# Reshaping a nanobody against an ImmA/IrrE family metallo-endopeptidase

Our target was an ImmA/IrrE family metallo-endopeptidase from a Clostridiales bacterium.

Target sequence: MAFVPRTDVALHYACAVLQDCRISRLPVDPLEVAASSGISVFPLSQVMQNPAWQPWNLPSALGMTDAITIAYPAFCIIYRDEARDPGRLRWAVAHELGHLFMNHFRDFPDQMNPGLSADSTLEEEADVFARNLLAPVPLVDVIRFNRPRQARAPLFGLSRTAWMKRLDTLGEDRSLISEEMADAVLYPFRSFLLNRRCPQCGKLFEDRRDTGRCPQCGSEELEWVLE

Starting nanobody, numbered sequentially along the chain: EVQLVESGGGLVEAGGSLRLSCVASGLTISKYIMAWFRQVPGQEREFVSHIFNYLPLTYYADSVKGRFTISRDNAKNAMYLQMNELKPDDTAVYYCAAIALPDSDDDDDPPTIFWGQGTQVTVSS

Predicted complex (target, then binder):
């Protein structure tokens, strides 16, 4: 019988990875996540210039996809670097990271065979991971509150179409994230997302570098605000 | 069916304190922006305070800042408003509200708001 995708686990891994990698700015760069996690990521054009990779037959293994994961001898991601759309590349790498963090290659080697049709349950788990890595629920909710409509998708590095698709899945994912995890995901982004107010002099200001000091009066007693 | 039930209102002397409670059923408050509004008969509802659904990000109307404190207890599905240094101008019916975030950017629709029935606060001089 078909098993049920572990969407809650995939979401929680994405949230944990953001915190472990100390990601604090948008758009999220999955190459930075891979580097922080010790996962090598290589562009296909670079790999094709090195004959050591010939035994892997990477053009065939990649097929019509934008990225693939292989063991060499540790896991690494090969991506199609000639894509014109940076959002497509960001998604492809994030999706492969989902397979890696969910241990799909270790735990389901038969289903991850590159010569076979993709397993829909494992692909859904990777998709849940990718969308929650690139556009986490609490960040989407804050941005929709304090940014004008036209600025929202670009801030996440998403096309208009991809942004609308993220919104279609937002309610599902919001139901899976605990309040504690949502706070933990949001807090590292506070200086990027929120303004600061000085109660001493009333100054409202952006403190993106988290200087911790009022630019008007020098007070260090500040508060984060949605204004 | 969503219900927000306020309690804790009453008569108090100027300078006194009251604590309002709002208990929700039919929704989980941790998924909403929770807010207090107040209304004097013949006037429009006036925003008092809200607490965002993530982190304790609070916001207060200037008229209550420093005197009122909003909080919530997600385990009890309840929100509170601690009102200190009450003034006669604080006399009003206080309403609890739960404000849903929309799932679409293309809507000009106002947010869905669930309202309580209100609790009277009267501050005598």
């Amino acid at each position: 019988m078909a098993f049920v995708p572990r969407t809650d686990v995939a979401l929680h891994y994405a949230c944990a990875v953001l915190q472990d990698c100390r990601i604090s700015r948008l758009p999220v760069d999955p190459l930075e996540v891979a580097a922080s996690s010790g996962i090598s990521v290589f562009p296909l054009s670079q790999v094709m210039q090195n004959p050591a990779w010939q035994p892997w037959n990477l053009p065939s293994a990649l097929g019509m996809t934008d990225a693939i994961t292989i063991a060499y001898p540790a896991f690494c991601i090969i991506y199609r670097d000639e894509a014109r759309d940076p959002g497509r590349l960001r998604w492809a790498v994030a999706h492969e990271l989902g397979h890696l963090f969910m241990n799909h290659f270790r735990d389901f080697p038969d289903q991850m065979n590159p010569g076979l049709s993709a397993d829909s349950t494992l692909e859904e788990e990777a998709d849940v991971f990718a969308r929650n890595l690139l556009a986490p629920v609490p960040l989407v909710d804050v941005i929709r509150f304090n940014r004008p409509r036209q600025a929202r998708a670009p801030l996440f590095g998403l096309s208009r179409t991809a942004w609308m698709k993220r919104l279609d899945t937002l309610g599902e994912d919001r139901s899976l994230i605990s309040e504690e995890m949502a706070d933990a995901v949001l807090y590292p982004f506070r200086s990027f997302l929120l303004n600061r107010r000085c109660p001493q002099c009333g100054k409202l200001f952006e403190d993106r570098r988290d200087t911790g000091r009022c630019p008007q009066c020098g007070s260090e007693e500040l508060e984060w605000v949605l204004e | 069916e969503v219900q927000l039930v306020e309690s804790g209102g009453g008569l108090v002397e100027a300078g006194g304190s009251l604590r309002l409670s709002c208990v929700a059923s039919g929704l989980t408050i941790s998924k909403y922006i929770m807010a207090w509004f107040r209304q004097v008969p013949g006037q429009e509802r006036e925003f008092v305070s809200h607490i965002f659904n993530y982190l304790p990000l609070t916001y207060y109307a200037d008229s209550v800042k420093g005197r009122f404190t909003i909080s919530r207890d997600n385990a009890k599905n309840a929100m509170y408003l601690q009102m200190n240094e009450l003034k006669p101008d604080d006399t009003a019916v206080y309403y609890c509200a739960a404000i849903a975030l929309p799932d679409s950017d293309d809507d000009d629709d106002p947010p869905t708001i669930f309202w309580g029935q209100g609790t009277q606060v009267t501050v005598s001089s």

Every structure and effect reported here came from a computer prediction, and none was measured.

## 1. Four positions in CDR2

In the Phe52Arg, Leu55Arg, Leu57Tyr and Tyr59Asn candidate, predicted recognition of the target was far poorer than in the running best, our starting nanobody. Binder Phe52, Leu55 and Leu57 had covered hydrophobic target residues, including Phe145, Leu186 and Trp224. No reliable pose emerged, but two arginines plausibly suited that greasy surface poorly.

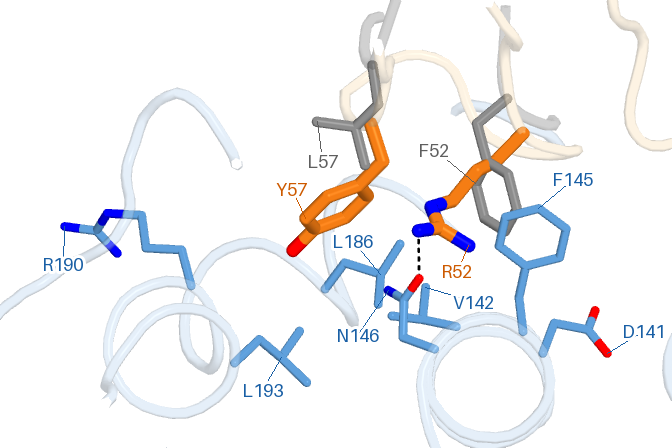
Leu57Tyr and Phe52Arg with target Val142, Phe145 and Leu186, showing old side chains in gray, new ones in orange and target residues in blue. Dashes in these pictures mark polar contacts in a single prediction; the text counts only contacts that most of the models share.

## 2. CDR2 and position 107

With Phe52Met, Leu55Lys, Leu57Tyr and Asp107Trp, the computed interface rated far worse than the running best. Binder Asp107 had only grazed target Arg149, whereas Leu55 had rested against target Leu186 and Tyr187. We might suspect the lysine's charge, although the new arrangement was too uncertain to tell.

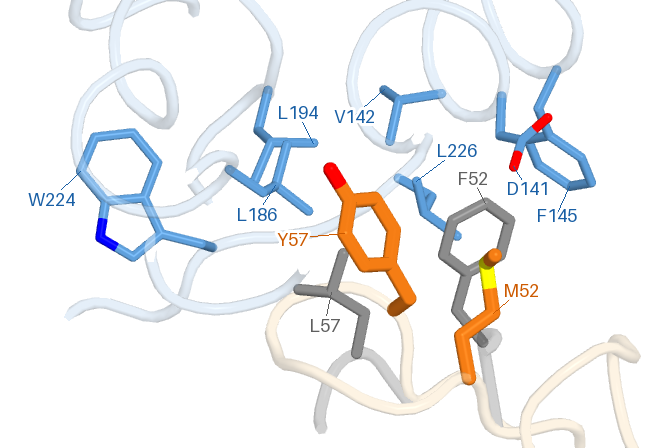
Leu57Tyr and Phe52Met, laid onto the earlier pose, with target Phe145, Leu194 and Trp224.

## 3. Positions 54 and 102

Next came Tyr54Phe with Pro102Asp, and the prediction was sharply reduced binding. Binder Tyr54 had hydrogen-bonded to target Asp141, and the Pro102 backbone to target Arg144. Phenylalanine lacked the hydroxyl, while aspartate added charge to an already acidic CDR3. Either could have mattered, and no dependable pose settled the question.

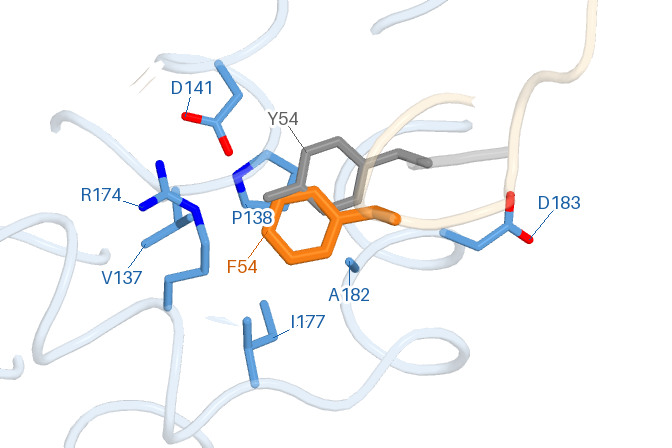
Tyr54Phe with target Pro138, Asp141 and Ala182.

## 4. Four hydrophobic replacements

Modelling placed Phe52Ile, Leu55Phe, Tyr59Leu and Leu101Val far below the running best. The original side chains had touched target Phe145, Leu186, Glu227 and Asp141, respectively, and their replacements could not be located with confidence. All four were hydrophobic, so shape probably counted as well as greasiness.

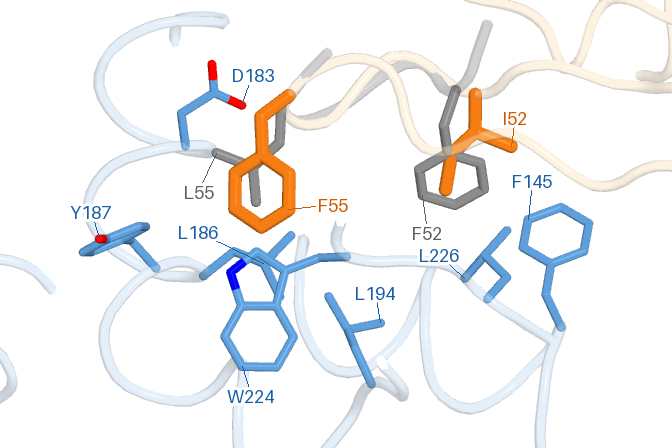
Leu55Phe and Phe52Ile with target Phe145, Leu186 and Tyr187.

## 5. All three loops

In the Ile33Gly, Phe52Arg, Asn53Phe and Ser104Asp candidate, modelled recognition was much poorer than in the running best. Binder Ile33 and Phe52 had both leaned on target Phe145. The new pose was unreliable, but removing one side chain and charging the other may have deprived that ring of its nonpolar partners.

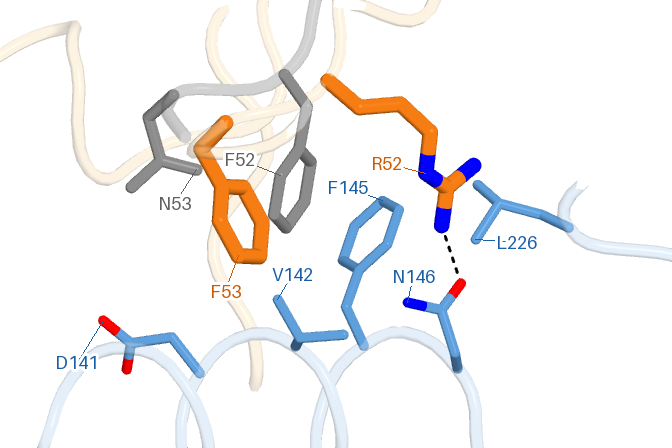
Phe52Arg and Asn53Phe with target Asp141, Val142 and Phe145.

## 6. Two positions in CDR3

For Pro102Gly with Ser104Asp, the predicted interface was about equal to that of the running best, and neither substitution was kept. Glycine preserved the backbone hydrogen bond to target Arg144, suggesting that the proline ring was dispensable. Binder residue 104 lost its own backbone bond to that arginine and merely brushed target Leu167, at no apparent net cost.

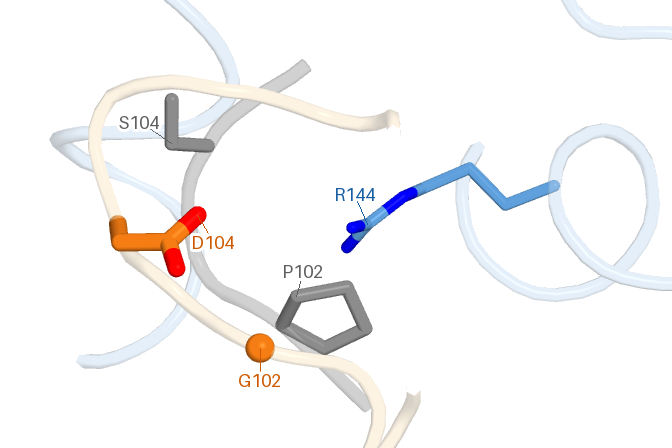
Ser104Asp and Pro102Gly with target Arg144, the old binder laid onto the new pose.

## 7. Two substitutions each in CDR2 and CDR3

We then came to Phe52Leu, Leu57Ile, Pro102Gly and Asp107Glu, which together left predicted binding essentially unchanged. Binder Leu52 kept target Val142 and Phe145 but lost Asp141 and Leu226, while binder Ile57 added target Val142. The substituted CDR3 residues retained their contacts.

Elsewhere, binder Thr58 gained hydrogen bonds to the backbone of target Trp224, and binder Asp103 lost its salt bridge to target Arg174. Gains and losses may have cancelled. The starting design remained the running best.

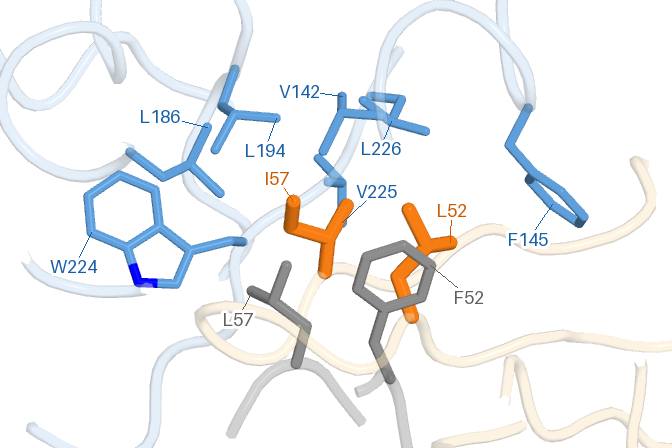
Leu57Ile and Phe52Leu with target Val142, Phe145 and Trp224.

## 8. Positions 52, 54, 103 and 104

The calculation put Phe52Lys, Tyr54Lys, Asp103Trp and Ser104Met far beneath the running best. Two aromatic rings that had sat against target Asp141 and its nonpolar neighbours were gone, as was the carboxylate that had paired with target Arg174. Without a trustworthy pose, we could only infer that these losses hurt.

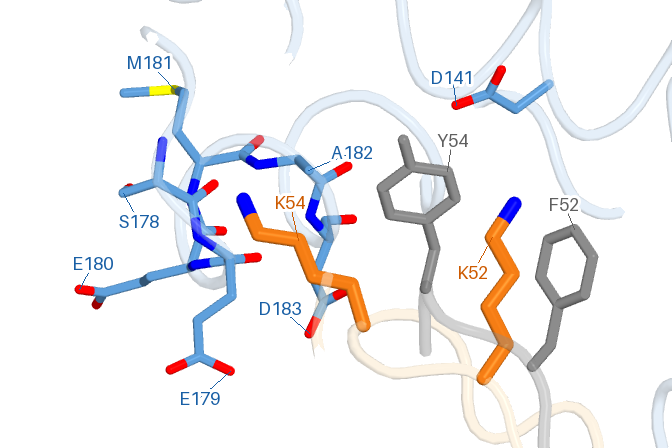
Tyr54Lys and Phe52Lys, laid onto the earlier pose, with target Asp141, Glu179 and Asp183.

## 9. Positions 31, 52, 54 and 105

With Lys31Ser, Phe52Gly, Tyr54Arg and Asp105Met, recognition was expected to be far poorer than with the running best. Binder Asp105 had formed salt bridges with target Arg144 and Arg152 and a hydrogen bond with Trp163. Methionine offered no matching charge, and two CDR2 rings vanished too, so the unsettled pose had several possible causes.

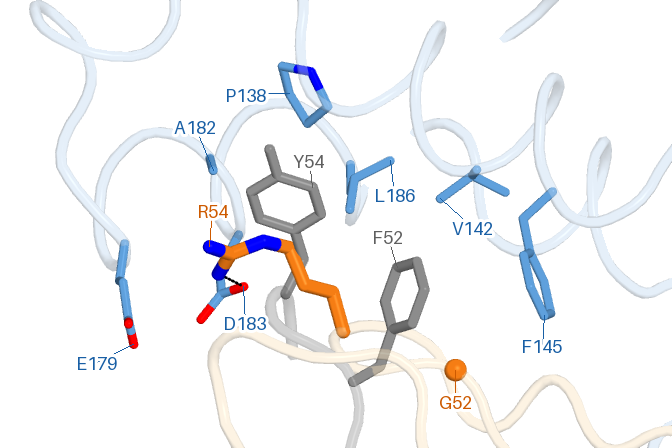
Tyr54Arg and Phe52Gly with target Pro138, Phe145 and Leu186.

## 10. CDR2 and position 106

The modelled interface for Phe52Met, Tyr54Phe, Leu57Met and Asp106Trp was much worse than that of the running best. Binder Asp106 had scarcely reached target Arg149, so the likelier causes lay in CDR2. There, the hydroxyl facing target Asp141 disappeared again, and flexible methionines replaced two packed side chains. The new contacts remained uncertain.

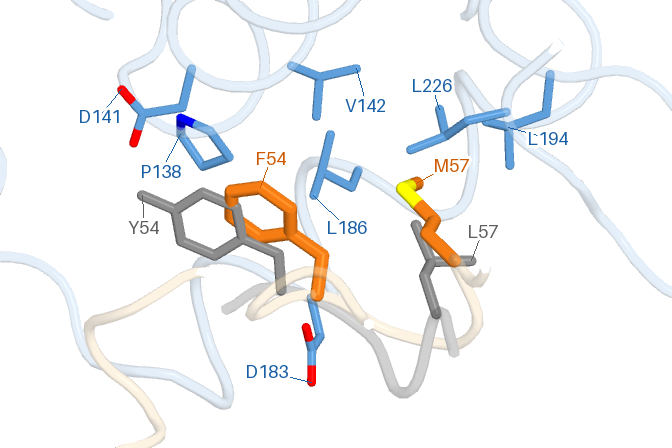
Tyr54Phe and Leu57Met with target Asp141, Leu186 and Leu194.

## 11. CDR2 and position 108

For His50Trp, Tyr54Glu, Leu55Asn and Asp108Tyr, the predicted call was greatly reduced binding. Binder Tyr54 and Leu55 had shared target Leu186. No clear pose resulted, but polar replacements probably weakened that packing, and glutamate may have been repelled by target Asp141.

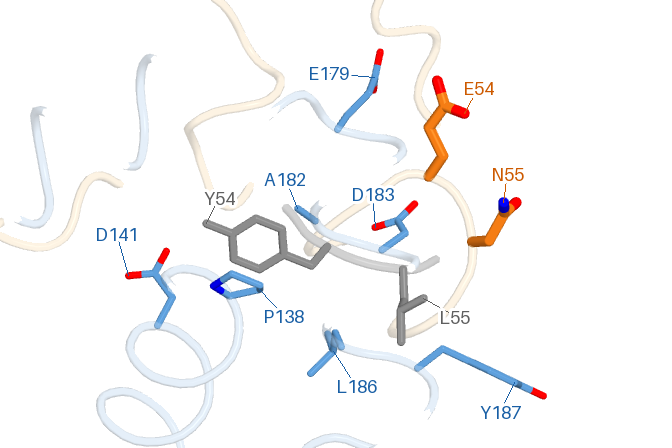
Tyr54Glu and Leu55Asn, laid onto the earlier pose, with target Asp141, Asp183 and Leu186.

## 12. Positions 56 and 104

Prediction placed Pro56Gly with Ser104Thr above the running best, and both substitutions were carried forward. Binder residue 56 had no steady target contact before or after, and Thr104 kept serine's backbone hydrogen bond to target Arg144.

The differences appeared around that arginine: binder Asp107 gained a salt bridge to it, and binder Pro102 traded a backbone hydrogen bond for packing against it. Flexible glycine or branched threonine may have adjusted the loops, but neither was tested alone.

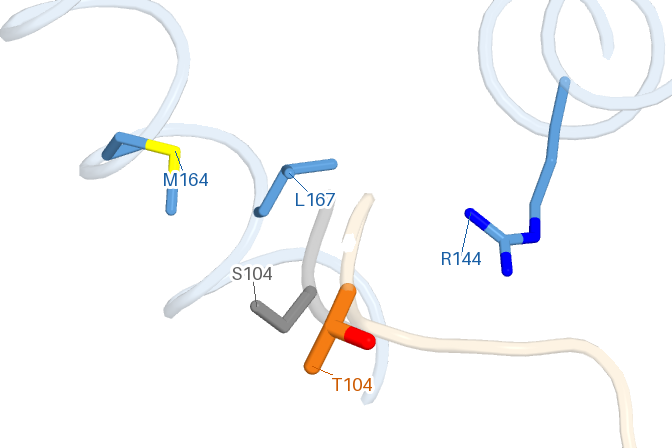
Ser104Thr with target Arg144, Met164 and Leu167.

## 13. Along CDR2

In the Phe52Leu, Asn53Pro, Leu57Ile and Thr58Val candidate, predicted recognition improved over the running best, and all four were kept. Binder Leu52 retained only target Phe145, and binder Pro53 made just glancing contacts. Ile57, however, added target Val142 and Val225 to the Leu194, Trp224 and Leu226 that leucine had touched.

Where threonine had made no steady contact, binder Val58 lay against target Glu223 and formed a backbone-to-backbone hydrogen bond with Trp224. Binder Tyr60 also hydrogen-bonded to target Glu223, and binder His50 settled against target Phe145. Closer pairing with the target's strand may have outweighed two lost contacts, binder Tyr59 with target Glu227 and binder Asp107 with target Arg144. Phe52Leu and Leu57Ile had also appeared in the neutral seventh candidate, so we could not credit them alone.

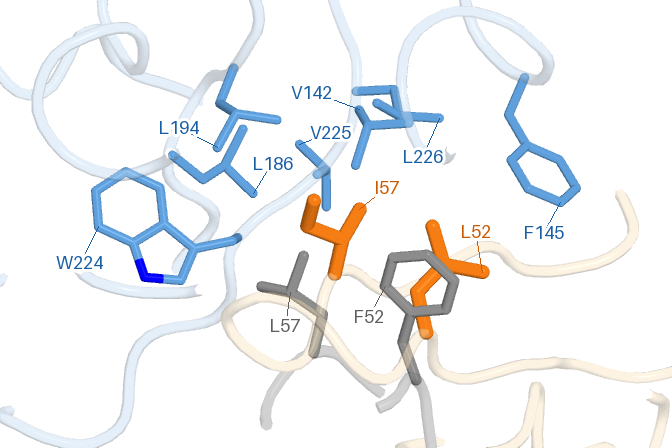
Leu57Ile and Phe52Leu with target Phe145, Trp224, Val225 and Leu226.

## 14. Positions 33, 54, 55 and 105

With Ile33Tyr, Tyr54Leu, Leu55Phe and Asp105Gln, the computed interface was far worse than that of the running best. Leucine could not reproduce the tyrosine's hydrogen bond to target Asp141, nor glutamine the salt bridge to target Arg152. The two new rings may also have crowded the interface, though no firm pose showed this.

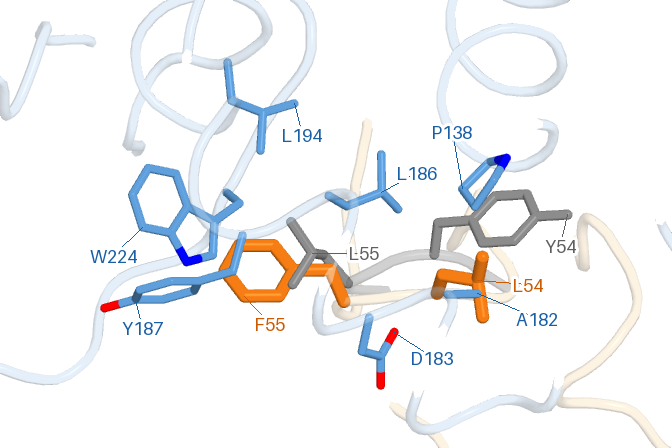
Tyr54Leu and Leu55Phe with target Pro138, Leu186 and Tyr187.

## 15. Positions 52, 54, 104 and 105

Then came Leu52Ser, Tyr54Arg, Thr104Ser and Asp105Tyr, with binding predicted to fall steeply. Serine at binder position 104 had previously supported the backbone bond to target Arg144, making it an unlikely main cause. The pose was doubtful, but the other substitutions removed established partners of target Phe145, Asp141 and Arg152.

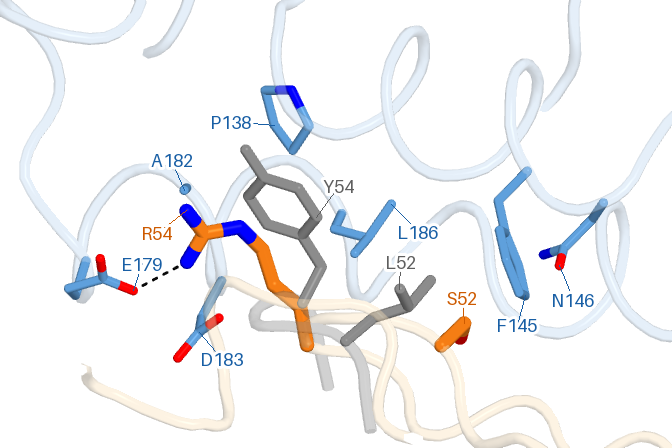
Tyr54Arg and Leu52Ser with target Pro138, Phe145 and Asp183.

## 16. Positions 54 and 103

Modelling ranked Tyr54Gly with Asp103Trp far below the running best. Glycine removed a ring that had touched target Pro138, Asp141, Val142, Ala182 and Leu186, while tryptophan could not form the salt bridge to target Arg174. Either loss might explain why no convincing complex emerged.

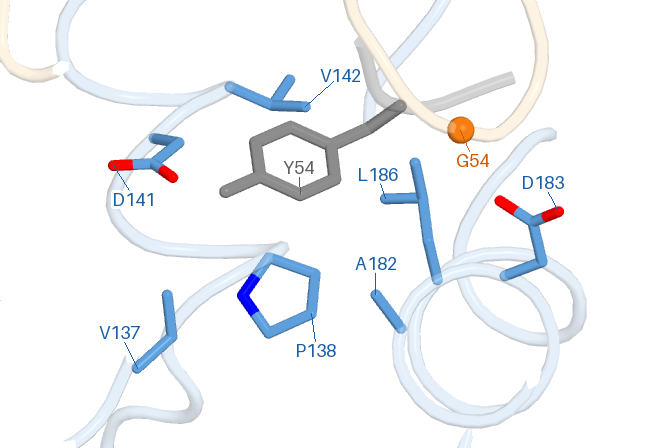
Tyr54Gly with target Pro138, Asp141, Val142 and Leu186.

## 17. Positions 57 and 102

In the Ile57Phe and Pro102Asp candidate, expected recognition was far poorer than in the running best. Binder Ile57 had nestled among target Val142, Leu194 and Trp224, where a ring may have been too bulky. Binder Pro102 had rested on target Arg144, with backbone bonds to it and Arg174. Aspartate there had now accompanied two large declines, but never alone, and this pose was too uncertain to interpret.

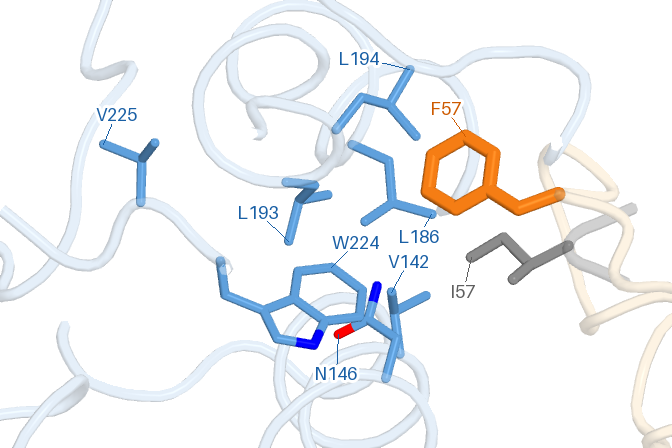
Ile57Phe with target Val142, Leu194 and Trp224.

## The overall best design and what the target wanted

Candidate 13 was the overall best, carrying Phe52Leu, Asn53Pro, Pro56Gly, Leu57Ile, Thr58Val and Ser104Thr. It was predicted to be far better than the start, with moderate confidence in its modelled interface.

Final sequence: EVQLVESGGGLVEAGGSLRLSCVASGLTISKYIMAWFRQVPGQEREFVSHILPYLGIVYYADSVKGRFTISRDNAKNAMYLQMNELKPDDTAVYYCAAIALPDTDDDDDPPTIFWGQGTQVTVSS

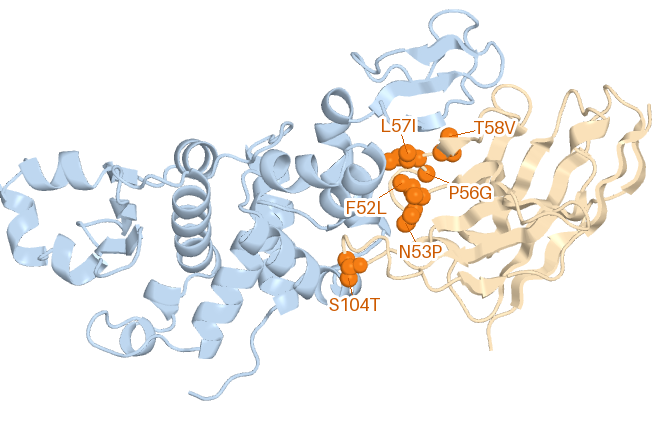
The whole final complex, with the target pale blue, the binder pale orange and side chains that differ from the start as orange spheres.

So what did the predictions favor? First came a largely hydrophobic CDR2. Binder Tyr54 offered both a ring and a hydrogen bond to target Asp141, Leu55 covered target Leu186 and Tyr187, and binder Leu52 joined His50 and CDR1's Ile33 around target Phe145. Branched Ile57 and Val58 on the binder lay along the target's Trp224 strand, supported by framework Tyr60.

Second, they favored an acidic CDR3, with binder Asp103 facing target Arg174 and Asp105 facing target Arg152 and Trp163. Binder positions 102 and 104 worked mainly through their backbones and tolerated some small replacements, with proline and threonine in the best design.

The predictions argued against replacing binder Tyr54, Leu55, Asp103 or Asp105, and against positive charge or a tiny residue at 52, an aromatic ring at 57, or aspartate at 102. Because substitutions always came in groups, each of those cautions remained an inference.